The starting design here was a nanobody, a single-domain antibody of 119 residues, modelled on a ferrous iron transporter FeoA-like domain-containing protein from Marispirochaeta. The target sequence used may be only one domain of the full protein.

Target sequence: MRHSDGNTMMTLRTPADLRTGRSCRVSALGKGRSFRARMVSLGIRPGAILTVVGGHGAGPRLLQVGPQRVMIGAEMVRHIFVTEEPYNE
Starting nanobody sequence: EVQLVESGGGLVQPGGSLRLSCAASGRTSSLDVVGWFRQAPGQEREFVALIRLSDGSTDYSDSAKGRFTISRDNAKNTVYLQMNSLKPEDTGVYFCAARDNTPRGNTYWGQGTQVTVSS

A model of the two together, with the target as the first chain:
Amino acid sequence: MRHSDGNTMMTLRTPADLRTGRSCRVSALGKGRSFRARMVSLGIRPGAILTVVGGHGAGPRLLQVGPQRVMIGAEMVRHIFVTEEPYNE
Amino acid sequence: EVQLVESGGGLVQPGGSLRLSCAASGRTSSLDVVGWFRQAPGQEREFVALIRLSDGSTDYSDSAKGRFTISRDNAKNTVYLQMNSLKPEDTGVYFCAARDNTPRGNTYWGQGTQVTVSS
């Protein structure tokens, strides 16, 4: 899962805090076991790279997860904690 | 440049209550989200609750919802976590975290306060 210590990379950012086109790395998942299991089944797990493809304001977000695009509802997206990837890698 | 200090932890019986405080100092005017995480020995640190300082909106983990309330006192740069109906499963070190509103979204962590719910 982690290339580095995942706990030291934890932030309070979510994909909803990023502009369209930005990539991020999942640092933690909120809510409970059922939510976390569902996110993992979609490839959204600690260490995964997500790219924000679409969405605005308080609404849902369309995320690129590996080769797939996944629509995540507004309430659920607020429980995906991420670190933004460097822009110029 | 932001320091967070947690307080209010302690030993409490099941069913009891505690109020945790997170006092922020330094360049606090840029903070936009404050929250709580907890960690039991041998476990990963897990989300508990957060509050957005712009509009006061909140989010809770499933285990906290209905039992814990996060709130703030802007005059004191302090965020509170009121924990009611405590269970042994709530035992752990509780960490305050805060995010600034810069493009990087820097996150600052406190040192933690121990909460022990004894059976």
């Amino acid at each position: 899962m982690r290339h580095s210590d995942g706990n030291t990379m934890m932030t309070l950012r979510t994909p909803a805090d990023l502009r369209t086109g930005r990539s991020c790395r999942v640092s933690a998942l909120g809510k409970g076991r059922s939510f976390r299991a569902r996110m993992v089944s979609l490839g959204i797990r600690p260490g995964a790279i997500l790219t924000v493809v679409g969405g605005h304001g308080a609404g849902p977000r369309l995320l690129q997860v590996g080769p797939q695009r996944v629509m995540i509802g507004a309430e659920m997206v607020r429980h995906i904690f991420v670190t933004e990837e460097p822009y110029n890698e | 440049e932001v320091q967070l200090v947690e307080s209010g932890g302690g030993l409490v019986q099941p069913g009891g209550s505690l109020r945790l405080s997170c006092a922020a100092s330094g360049r606090t005017s840029s903070l936009d989200v404050v929250g709580w995480f907890r960690q039991a020995p041998g476990q990963e640190r897990e989300f508990v609750a957060l509050i957005r300082l712009s509009d006061g909106s909140t989010d809770y983990s499933d285990s906290a919802k209905g039992r814990f309330t996060i709130s703030r006192d802007n005059a004191k740069n302090t965020v509170y976590l009121q924990m009611n109906s405590l269970k042994p499963e709530d035992t752990g070190v509780y960490f305050c975290a805060a995010r600034d509103n810069t493009p990087r979204g820097n996150t600052y962590w406190g040192q933690g306060t121990q909460v022990t719910v004894s059976s």

Residues were numbered sequentially along each chain as shown, not by an antibody numbering scheme. Every structure and every binding effect described here was computed, and none was measured.

The nanobody sat across two neighbouring patches of the target. CDR3 lay along the target's loop Met10 to Arg13. There the binder's Arg99 paired with the target's Asp17 and its side chain hydrogen-bonded to the backbone of Leu12, while Pro103 and Arg104 offered backbone hydrogen bonds to Arg13. Val33 in CDR1 and Ala97 in CDR3 rested against Leu12, and the framework residues Phe37, Arg45 and Trp109 reached Met10. On the other side, CDR2 and the nearby framework faced the target's Arg78, His79 and Phe81 and the loop at Gly30 to Gly32. Leu50 and Phe47 touched Phe81, Asp59 formed a salt bridge with Arg78, and Asp62 formed one with Lys31. One feature looked awkward: the binder's Arg52 stood near the target's Arg78, positive facing positive.

The first mutant was L50V/G105L. Leu50, in CDR2, lay against the target's Phe81, and Gly105, in CDR3, made only slight contact with Arg13. The outcome of L50V/G105L was a large predicted destabilization of the complex with the target. The model gave no reliable placement for this mutant, so its new contacts could not be read. Valine is smaller than leucine and may have filled the space by Phe81 less well, but the two changes came together and neither can be blamed alone.

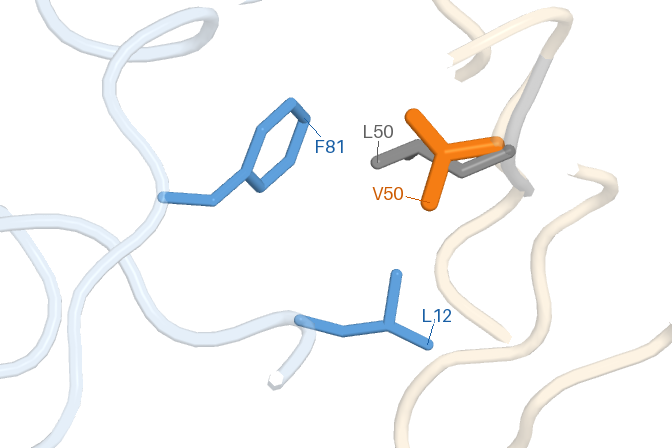
Close-up of L50V, with the mutant laid onto the earlier design's pose: the old side chain is gray, the new one orange, and the target's Leu12 and Phe81 blue. The close-ups each come from a single predicted structure, whose polar contacts are dashed; the description keeps to bonds found in a majority of the models.

Next came R99Q/T107S, both in CDR3. Arg99 held Asp17 by a salt bridge, hydrogen-bonded through its side chain to the backbone of Leu12, and lay against the target's Leu12 and Arg13. Thr107 touched the target's Thr11. The takeaway for R99Q/T107S was that predicted binding deteriorated badly. Here too the interface could not be modelled with any certainty. Glutamine is polar but uncharged, so it could not have replaced the salt bridge to Asp17, which is a likely part of the loss.

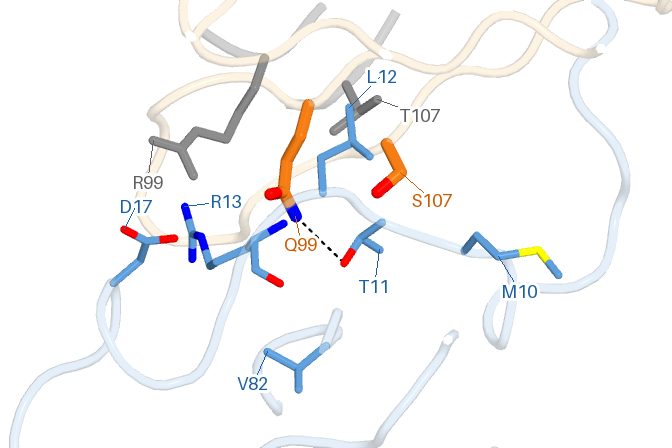
Close-up of R99Q/T107S with the target's Met10, Thr11, Leu12, Arg13, Asp17 and Val82.

L50E/R52M altered two CDR2 positions. Leu50 again covered the target's Phe81, and Arg52 was the residue facing Arg78 with the same charge. The binder bearing L50E/R52M was predicted to fall far short of the parent sequence. No trustworthy pose emerged. Glutamate probably suited the aromatic Phe81 poorly, being charged where leucine was greasy. Removing the positive charge at 52 did not rescue the pair, though its separate effect stayed hidden.

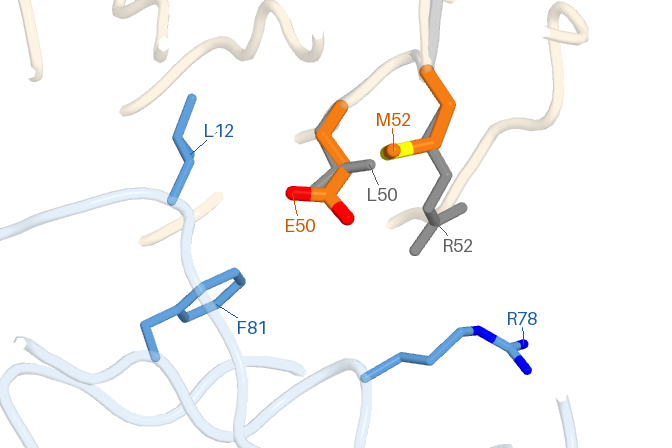
Close-up of L50E/R52M, with the mutant laid onto the earlier design's pose, showing the target's Leu12, Arg78 and Phe81.

P103S/R104P changed the tip of CDR3, where both old residues gave backbone hydrogen bonds to the target's Arg13. According to the prediction, P103S/R104P made the binder about as good at holding the target as the parent sequence, which was therefore kept. Ser103 lost its steady contact, Pro104 kept the backbone bond to Arg13, and neighbouring Thr102 gained one. Since these bonds came from the backbone, the loop could perhaps trade one for another without much depending on the side chains.

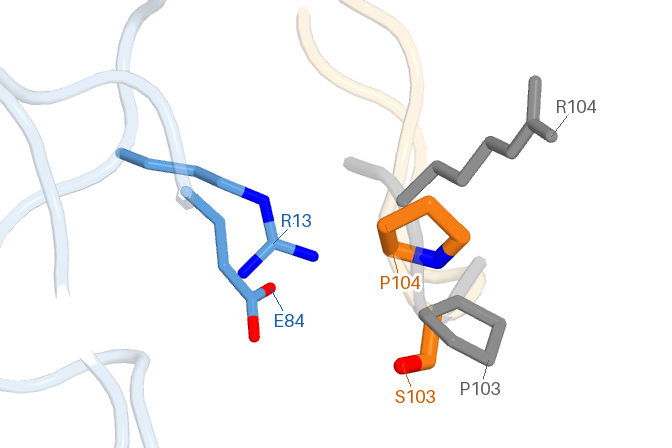
Close-up of P103S/R104P with the target's Arg13 and Glu84.

V33M/L50I resized two hydrophobic residues. Val33, in CDR1, lay against the target's Leu12, and Leu50 against Phe81. The outcome of V33M/L50I was a predicted destabilization of the complex with the target. Both new side chains kept their old partners, yet the whole pose shifted. Phe47 lost His79, Asp59 lost its salt bridge with Arg78, and Ser61 lost Lys31. The longer methionine may have forced this movement, although the pairing leaves that unproven.

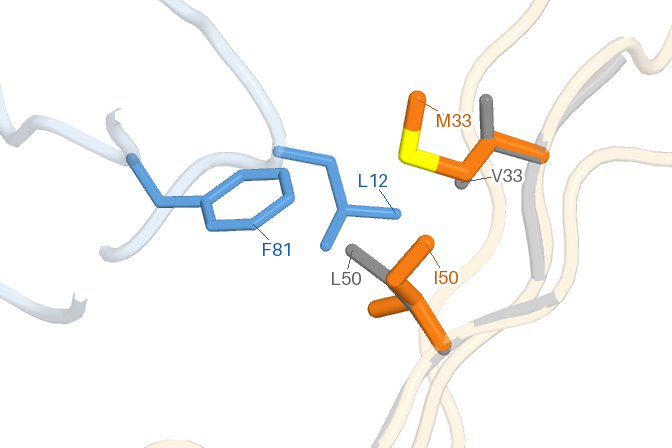
Close-up of V33M/L50I, with the old binder laid onto the new pose, showing the target's Leu12 and Phe81.

V34M/G105P joined a CDR1 residue with no steady target contact to the CDR3 glycine that lightly met Arg13. The takeaway for V34M/G105P was that predicted binding deteriorated. Met34 still touched nothing on the target, while Pro105 gained a backbone hydrogen bond to Arg13 and contact with Asp17. The binder had shifted, however. Phe47 let go of His79 and Phe81, Asp59 lost its salt bridge with Arg78, and the binder's Arg104 came near the target's Arg19, like charge against like. The local gains at 105 probably did not repay those losses.

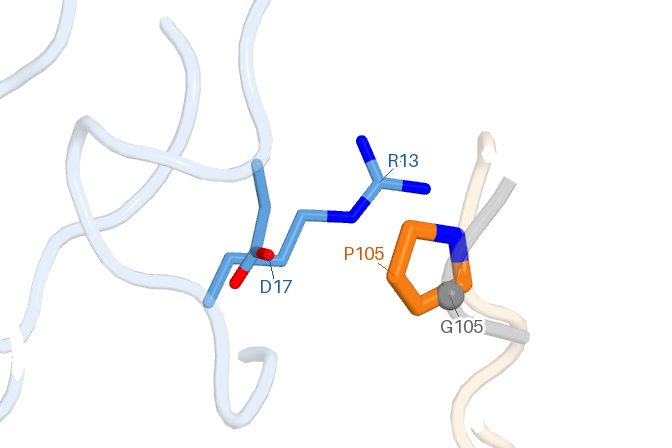
Close-up of G105P, with the old binder laid onto the new pose, showing the target's Arg13 and Asp17.

R52W/G105E placed a large aromatic residue in CDR2, where Arg52 had faced the target's Arg78, and an acid in CDR3, where Gly105 had grazed Arg13. The binder bearing R52W/G105E was predicted to perform far worse than the parent sequence. The modelled interface was too uncertain to interpret. An acid near Arg13 looks attractive on charge alone, so the contacts offer no clear explanation, and tryptophan's bulk is only one possible culprit.

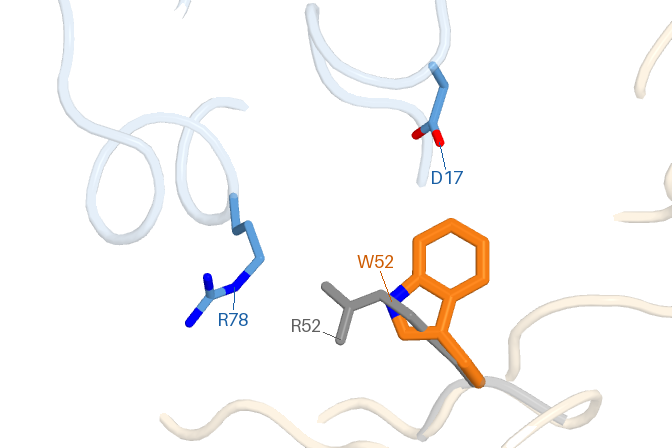
Close-up of R52W, with the mutant laid onto the earlier design's pose, showing the target's Asp17 and Arg78.

P103D/G105Q returned to the CDR3 tip. Pro103 gave a backbone hydrogen bond to the target's Arg13, and Gly105 made slight contact with the same residue. According to the prediction, P103D/G105Q made the binder better at holding the target, and both changes were carried forward into a new parent sequence. Gln105 now hydrogen-bonded to Arg13 and lay against it. Asp103 kept only a light touch, and Arg104 lost its backbone bond. Glutamine's longer polar side chain was a plausible source of the gain, but Asp103 arrived with it.

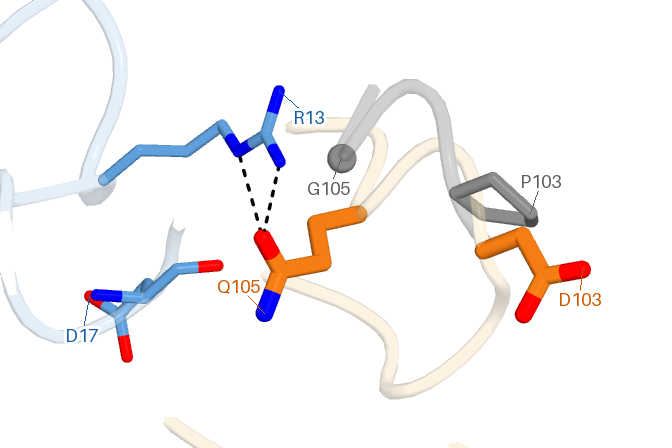
Close-up of P103D/G105Q with the target's Arg13 and Asp17.

V33K/Q105L was built on that new parent. Val33 lay against the target's Leu12, and Gln105 held Arg13 by a hydrogen bond and close contact. The outcome of V33K/Q105L was a large predicted destabilization of the complex with the target. Lys33 still touched Leu12 and even hydrogen-bonded to its backbone, Leu105 met both Arg13 and Asp17, and Arg104 regained its backbone bond to Arg13. On contacts alone this looked respectable. The likely cost was one of polarity: a charge set beside Leu12, and a greasy side chain set between charged residues.

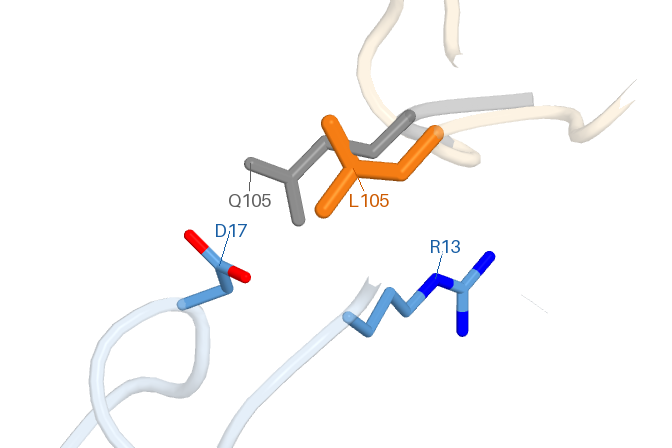
Close-up of Q105L with the target's Arg13 and Asp17.

D59F/T107P replaced a CDR2 acid and a CDR3 threonine. Asp59 paired with the target's Arg78 and lay against it, while Thr107 touched Thr11 and used its side chain to hydrogen-bond to the backbone of Leu12. The takeaway for D59F/T107P was that predicted binding deteriorated severely. The mutant had no dependable pose. Phenylalanine carries no charge to answer Arg78, and proline lacks threonine's hydroxyl, so either change could have contributed.

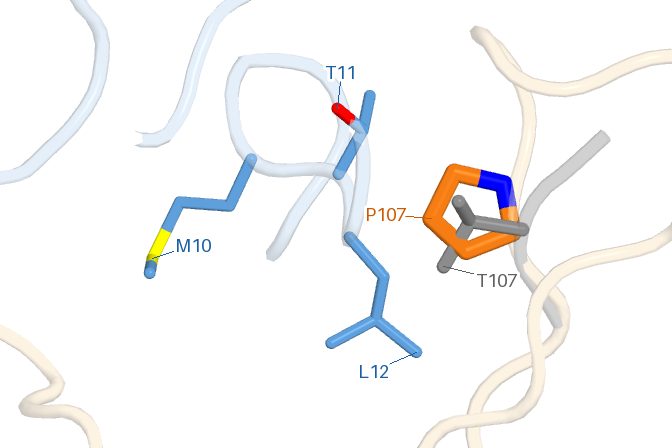
Close-up of T107P, with the mutant laid onto the earlier design's pose, showing the target's Met10, Thr11 and Leu12.

V33A/Q105G trimmed two contact residues, Val33 against the target's Leu12 and Gln105 against Arg13. The binder bearing V33A/Q105G was predicted to underperform the parent sequence. Ala33 and Gly105 each kept only a faint contact with their old partners. Leu50 swung its contact from Phe81 to Leu12, and Asp103 gained a backbone hydrogen bond to Arg13. Both new side chains were smaller, and the lost contact probably outweighed that one added bond.

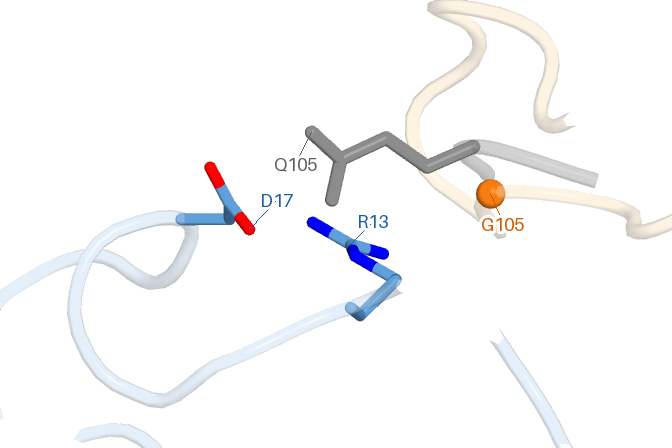
Close-up of Q105G with the target's Arg13 and Asp17.

R99S/D103L altered CDR3 twice. Arg99 held the target's Asp17 by a salt bridge, hydrogen-bonded to the backbone of Leu12 and covered its side chain, whereas Asp103 met Arg13 only lightly. According to the prediction, R99S/D103L made the binder much worse at holding the target. The contacts of the new pair could not be established. Serine is short and neutral, so, as with the earlier glutamine, the charge pairing with Asp17 was no longer available. Leu103 may also have mattered.

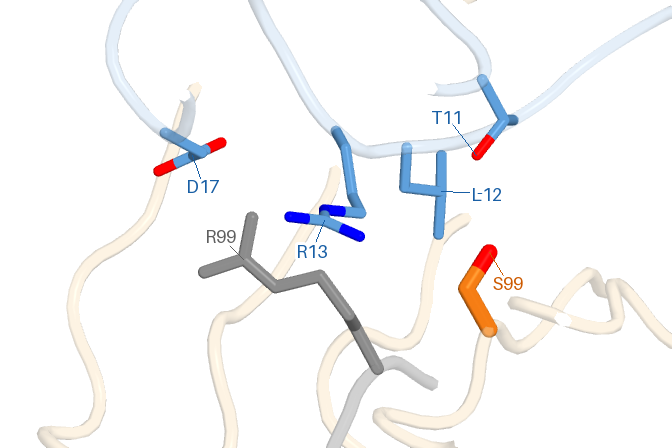
Close-up of R99S with the target's Thr11, Leu12, Arg13 and Asp17.

V33A/D103P paired the same CDR1 trimming with a return to the starting proline at 103. Val33 lay against the target's Leu12, and Asp103 brushed Arg13. The outcome of V33A/D103P was a predicted destabilization of the complex with the target. Pro103 recovered its backbone hydrogen bond to Arg13, but Ala33 hardly reached Leu12, and Leu50 again left Phe81 for Leu12. That same shift had accompanied V33A before, which suggests that the smaller alanine left room beside Leu12.

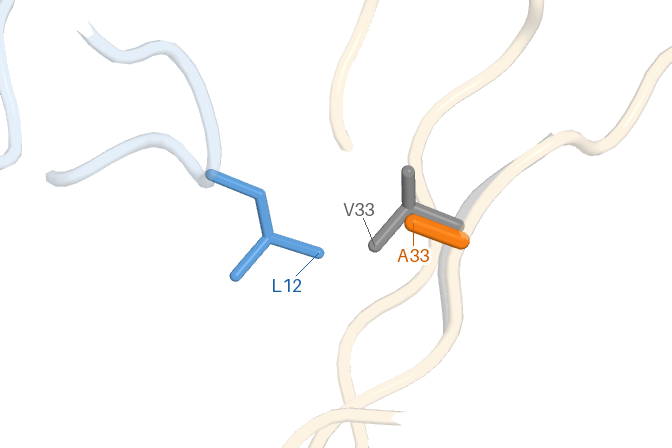
Close-up of V33A with the target's Leu12.

D59W/A98F introduced two large aromatics. Asp59, in CDR2, formed the salt bridge with the target's Arg78, and Ala98, in CDR3, made marginal contact with Leu12. The takeaway for D59W/A98F was that predicted binding deteriorated greatly. No new interface could be assigned. Tryptophan, like phenylalanine at this position, could not supply the negative charge that had paired with Arg78, though the bulky Phe98 may have done harm too.

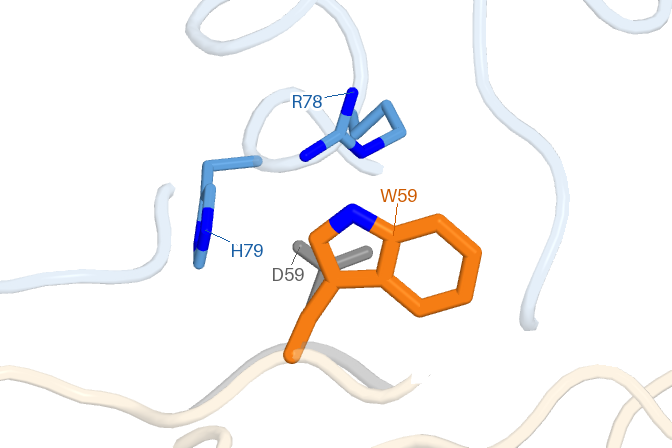
Close-up of D59W, with the mutant laid onto the earlier design's pose, showing the target's Arg78 and His79.

L50K/R52D rearranged charge within CDR2. Leu50 covered the target's Phe81, and Arg52 faced Arg78 with a matching positive charge. The binder bearing L50K/R52D was predicted to outperform the parent sequence by a wide margin, and both changes were carried forward. Lys50 still lay against Phe81 and added a side-chain hydrogen bond to the backbone of Arg78, despite the like charges nearby. Asp52 made no steady contact, and Val33 loosened its hold on Leu12. The new hydrogen bond and the removal of Arg52's positive charge were both plausible contributors, and the trial did not separate them.

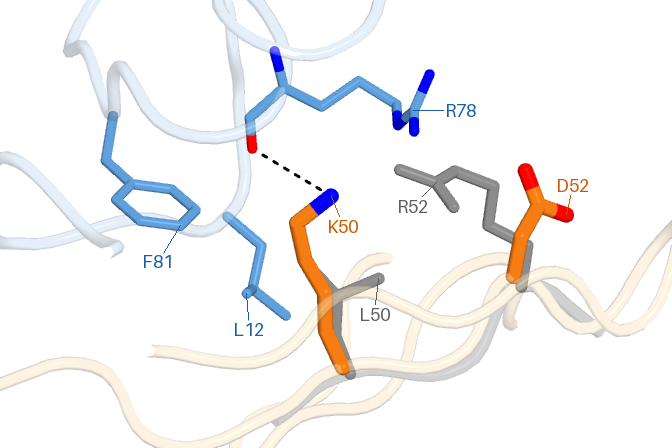
Close-up of L50K/R52D with the target's Leu12, Arg78 and Phe81.

K50P/R104S tested the new lysine's position together with the CDR3 tip. Lys50 lay against the target's Phe81 and hydrogen-bonded to the backbone of Arg78, and Arg104 had slight contact with Arg13. According to the prediction, K50P/R104S made the binder far worse at holding the target. The model left the mutant's position unresolved. Proline has no long polar side chain with which to replace lysine's bond to Arg78, a likely part of the loss.

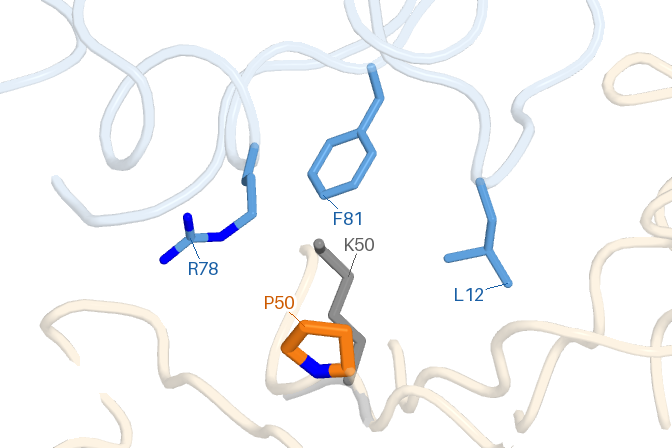
Close-up of K50P, with the mutant laid onto the earlier design's pose, showing the target's Leu12, Arg78 and Phe81.

V33K/R104T combined CDR1 and CDR3 changes at residues that, in this parent, made only light contact, Val33 with the target's Leu12 and Arg104 with Arg13. The outcome of V33K/R104T was a large predicted destabilization of the complex with the target. Thr104 gained a backbone hydrogen bond to Arg13 and lay against it, and Lys50 reached Leu12. Yet Arg99 lost its hydrogen bond to the backbone of Leu12, and Gln105 lost Arg13 altogether. Lys33 lightly touched Leu12 and Asp17, and its charge probably sat poorly beside the leucine.

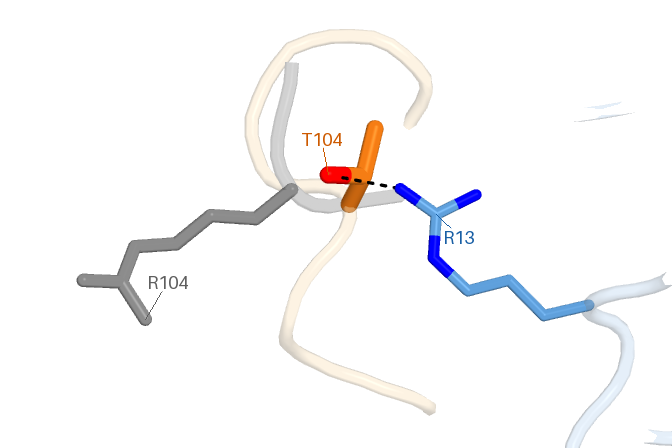
Close-up of R104T with the target's Arg13.

V33L/Q105E enlarged the CDR1 residue beside the target's Leu12 and turned Gln105, which held Arg13, into an acid. The takeaway for V33L/Q105E was that predicted binding deteriorated sharply. Leu33 did fit against Leu12 more fully, but Glu105 lost Arg13 and came near the target's Glu84, negative facing negative. Arg99 and Thr107 both lost their hydrogen bonds to the backbone of Leu12. The repulsion at Glu84 was a likely factor.

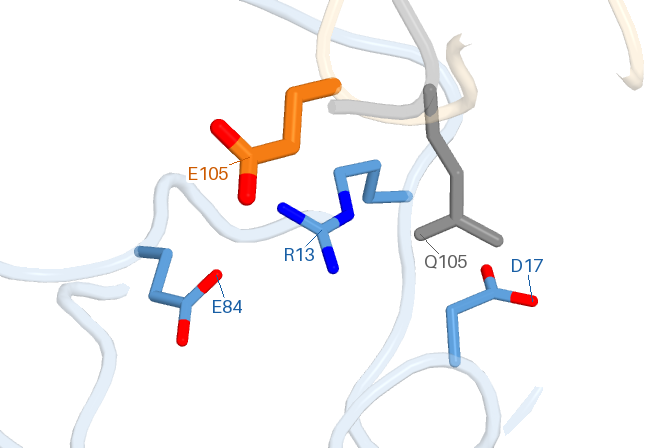
Close-up of Q105E with the target's Arg13, Asp17 and Glu84.

S57R/D103P joined a CDR2 serine that had no steady target contact with an aspartate that lightly met the target's Arg13. The binder bearing S57R/D103P was predicted to outperform the parent sequence, and both changes were carried forward. Arg57 lay against the target's Arg78, while Pro103 touched Arg13 as lightly as Asp103 had. Arg57's longer side chain may have helped by adding contact, but it also brought like charges together, so the contacts explain the gain only in part.

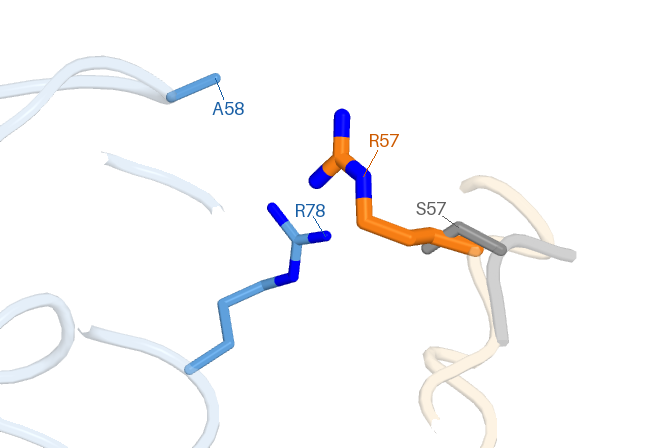
Close-up of S57R with the target's Ala58 and Arg78.

This last mutant was the best design overall, predicted to bind far better than the starting nanobody. It differed from the start by L50K, R52D, S57R and G105Q, with position 103 back to its original proline.

Final nanobody sequence: EVQLVESGGGLVQPGGSLRLSCAASGRTSSLDVVGWFRQAPGQEREFVAKIDLSDGRTDYSDSAKGRFTISRDNAKNTVYLQMNSLKPEDTGVYFCAARDNTPRQNTYWGQGTQVTVSS

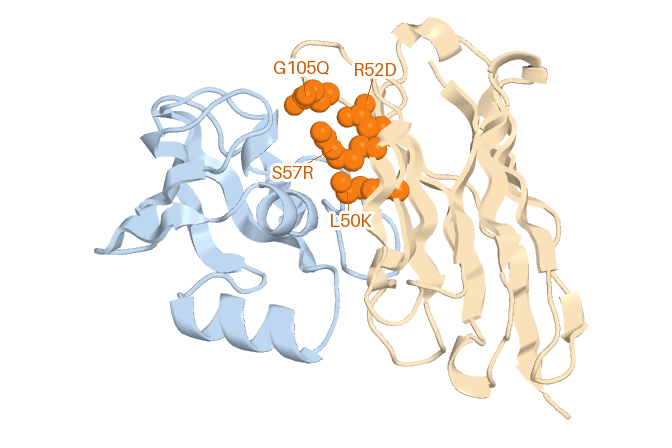
The whole final complex, with the target pale blue, the binder pale orange, and the side chains that differ from the start shown as orange spheres.

Taken together, the predictions favored a binder that answered this target's charges while keeping its hydrophobic contacts snug. In CDR3, they favored a long, positive side chain at 99, where arginine paired with the target's Asp17 and reached the backbone of Leu12; glutamine and serine both came with large losses. Threonine at 107, touching Thr11 and Leu12, was also worth keeping, since the serine and proline mutants fared badly. At 105 they favored glutamine, long, polar and neutral, against Arg13. Leucine, glutamate, proline and glycine all appeared in poorer mutants. Position 103 was more tolerant, with proline and aspartate both present in improved designs.

In CDR1, the predictions favored valine at 33 beside Leu12. Alanine, leucine, methionine and lysine each accompanied a loss, so neither trimming, enlarging nor charging this position looked promising.

In CDR2, they favored an acid at 59 to pair with Arg78, and warned against aromatics there. Lysine at 50 did best, touching Phe81 and bonding to the backbone of Arg78, while valine, isoleucine, glutamate and proline did not serve. Aspartate at 52 and arginine at 57 belonged to improved designs, which shows that charge near Arg78 cannot be judged by sign alone. The framework contacts of Phe47 with Phe81 and of Asp62 with Lys31 were never altered, but they persisted in the final design and seem sensible to preserve.

Nearly all these changes were tried in pairs, so the lessons about single positions remain provisional. The firmest are those in which several different replacements at one position all failed in the predictions, as at 33, 59 and 99.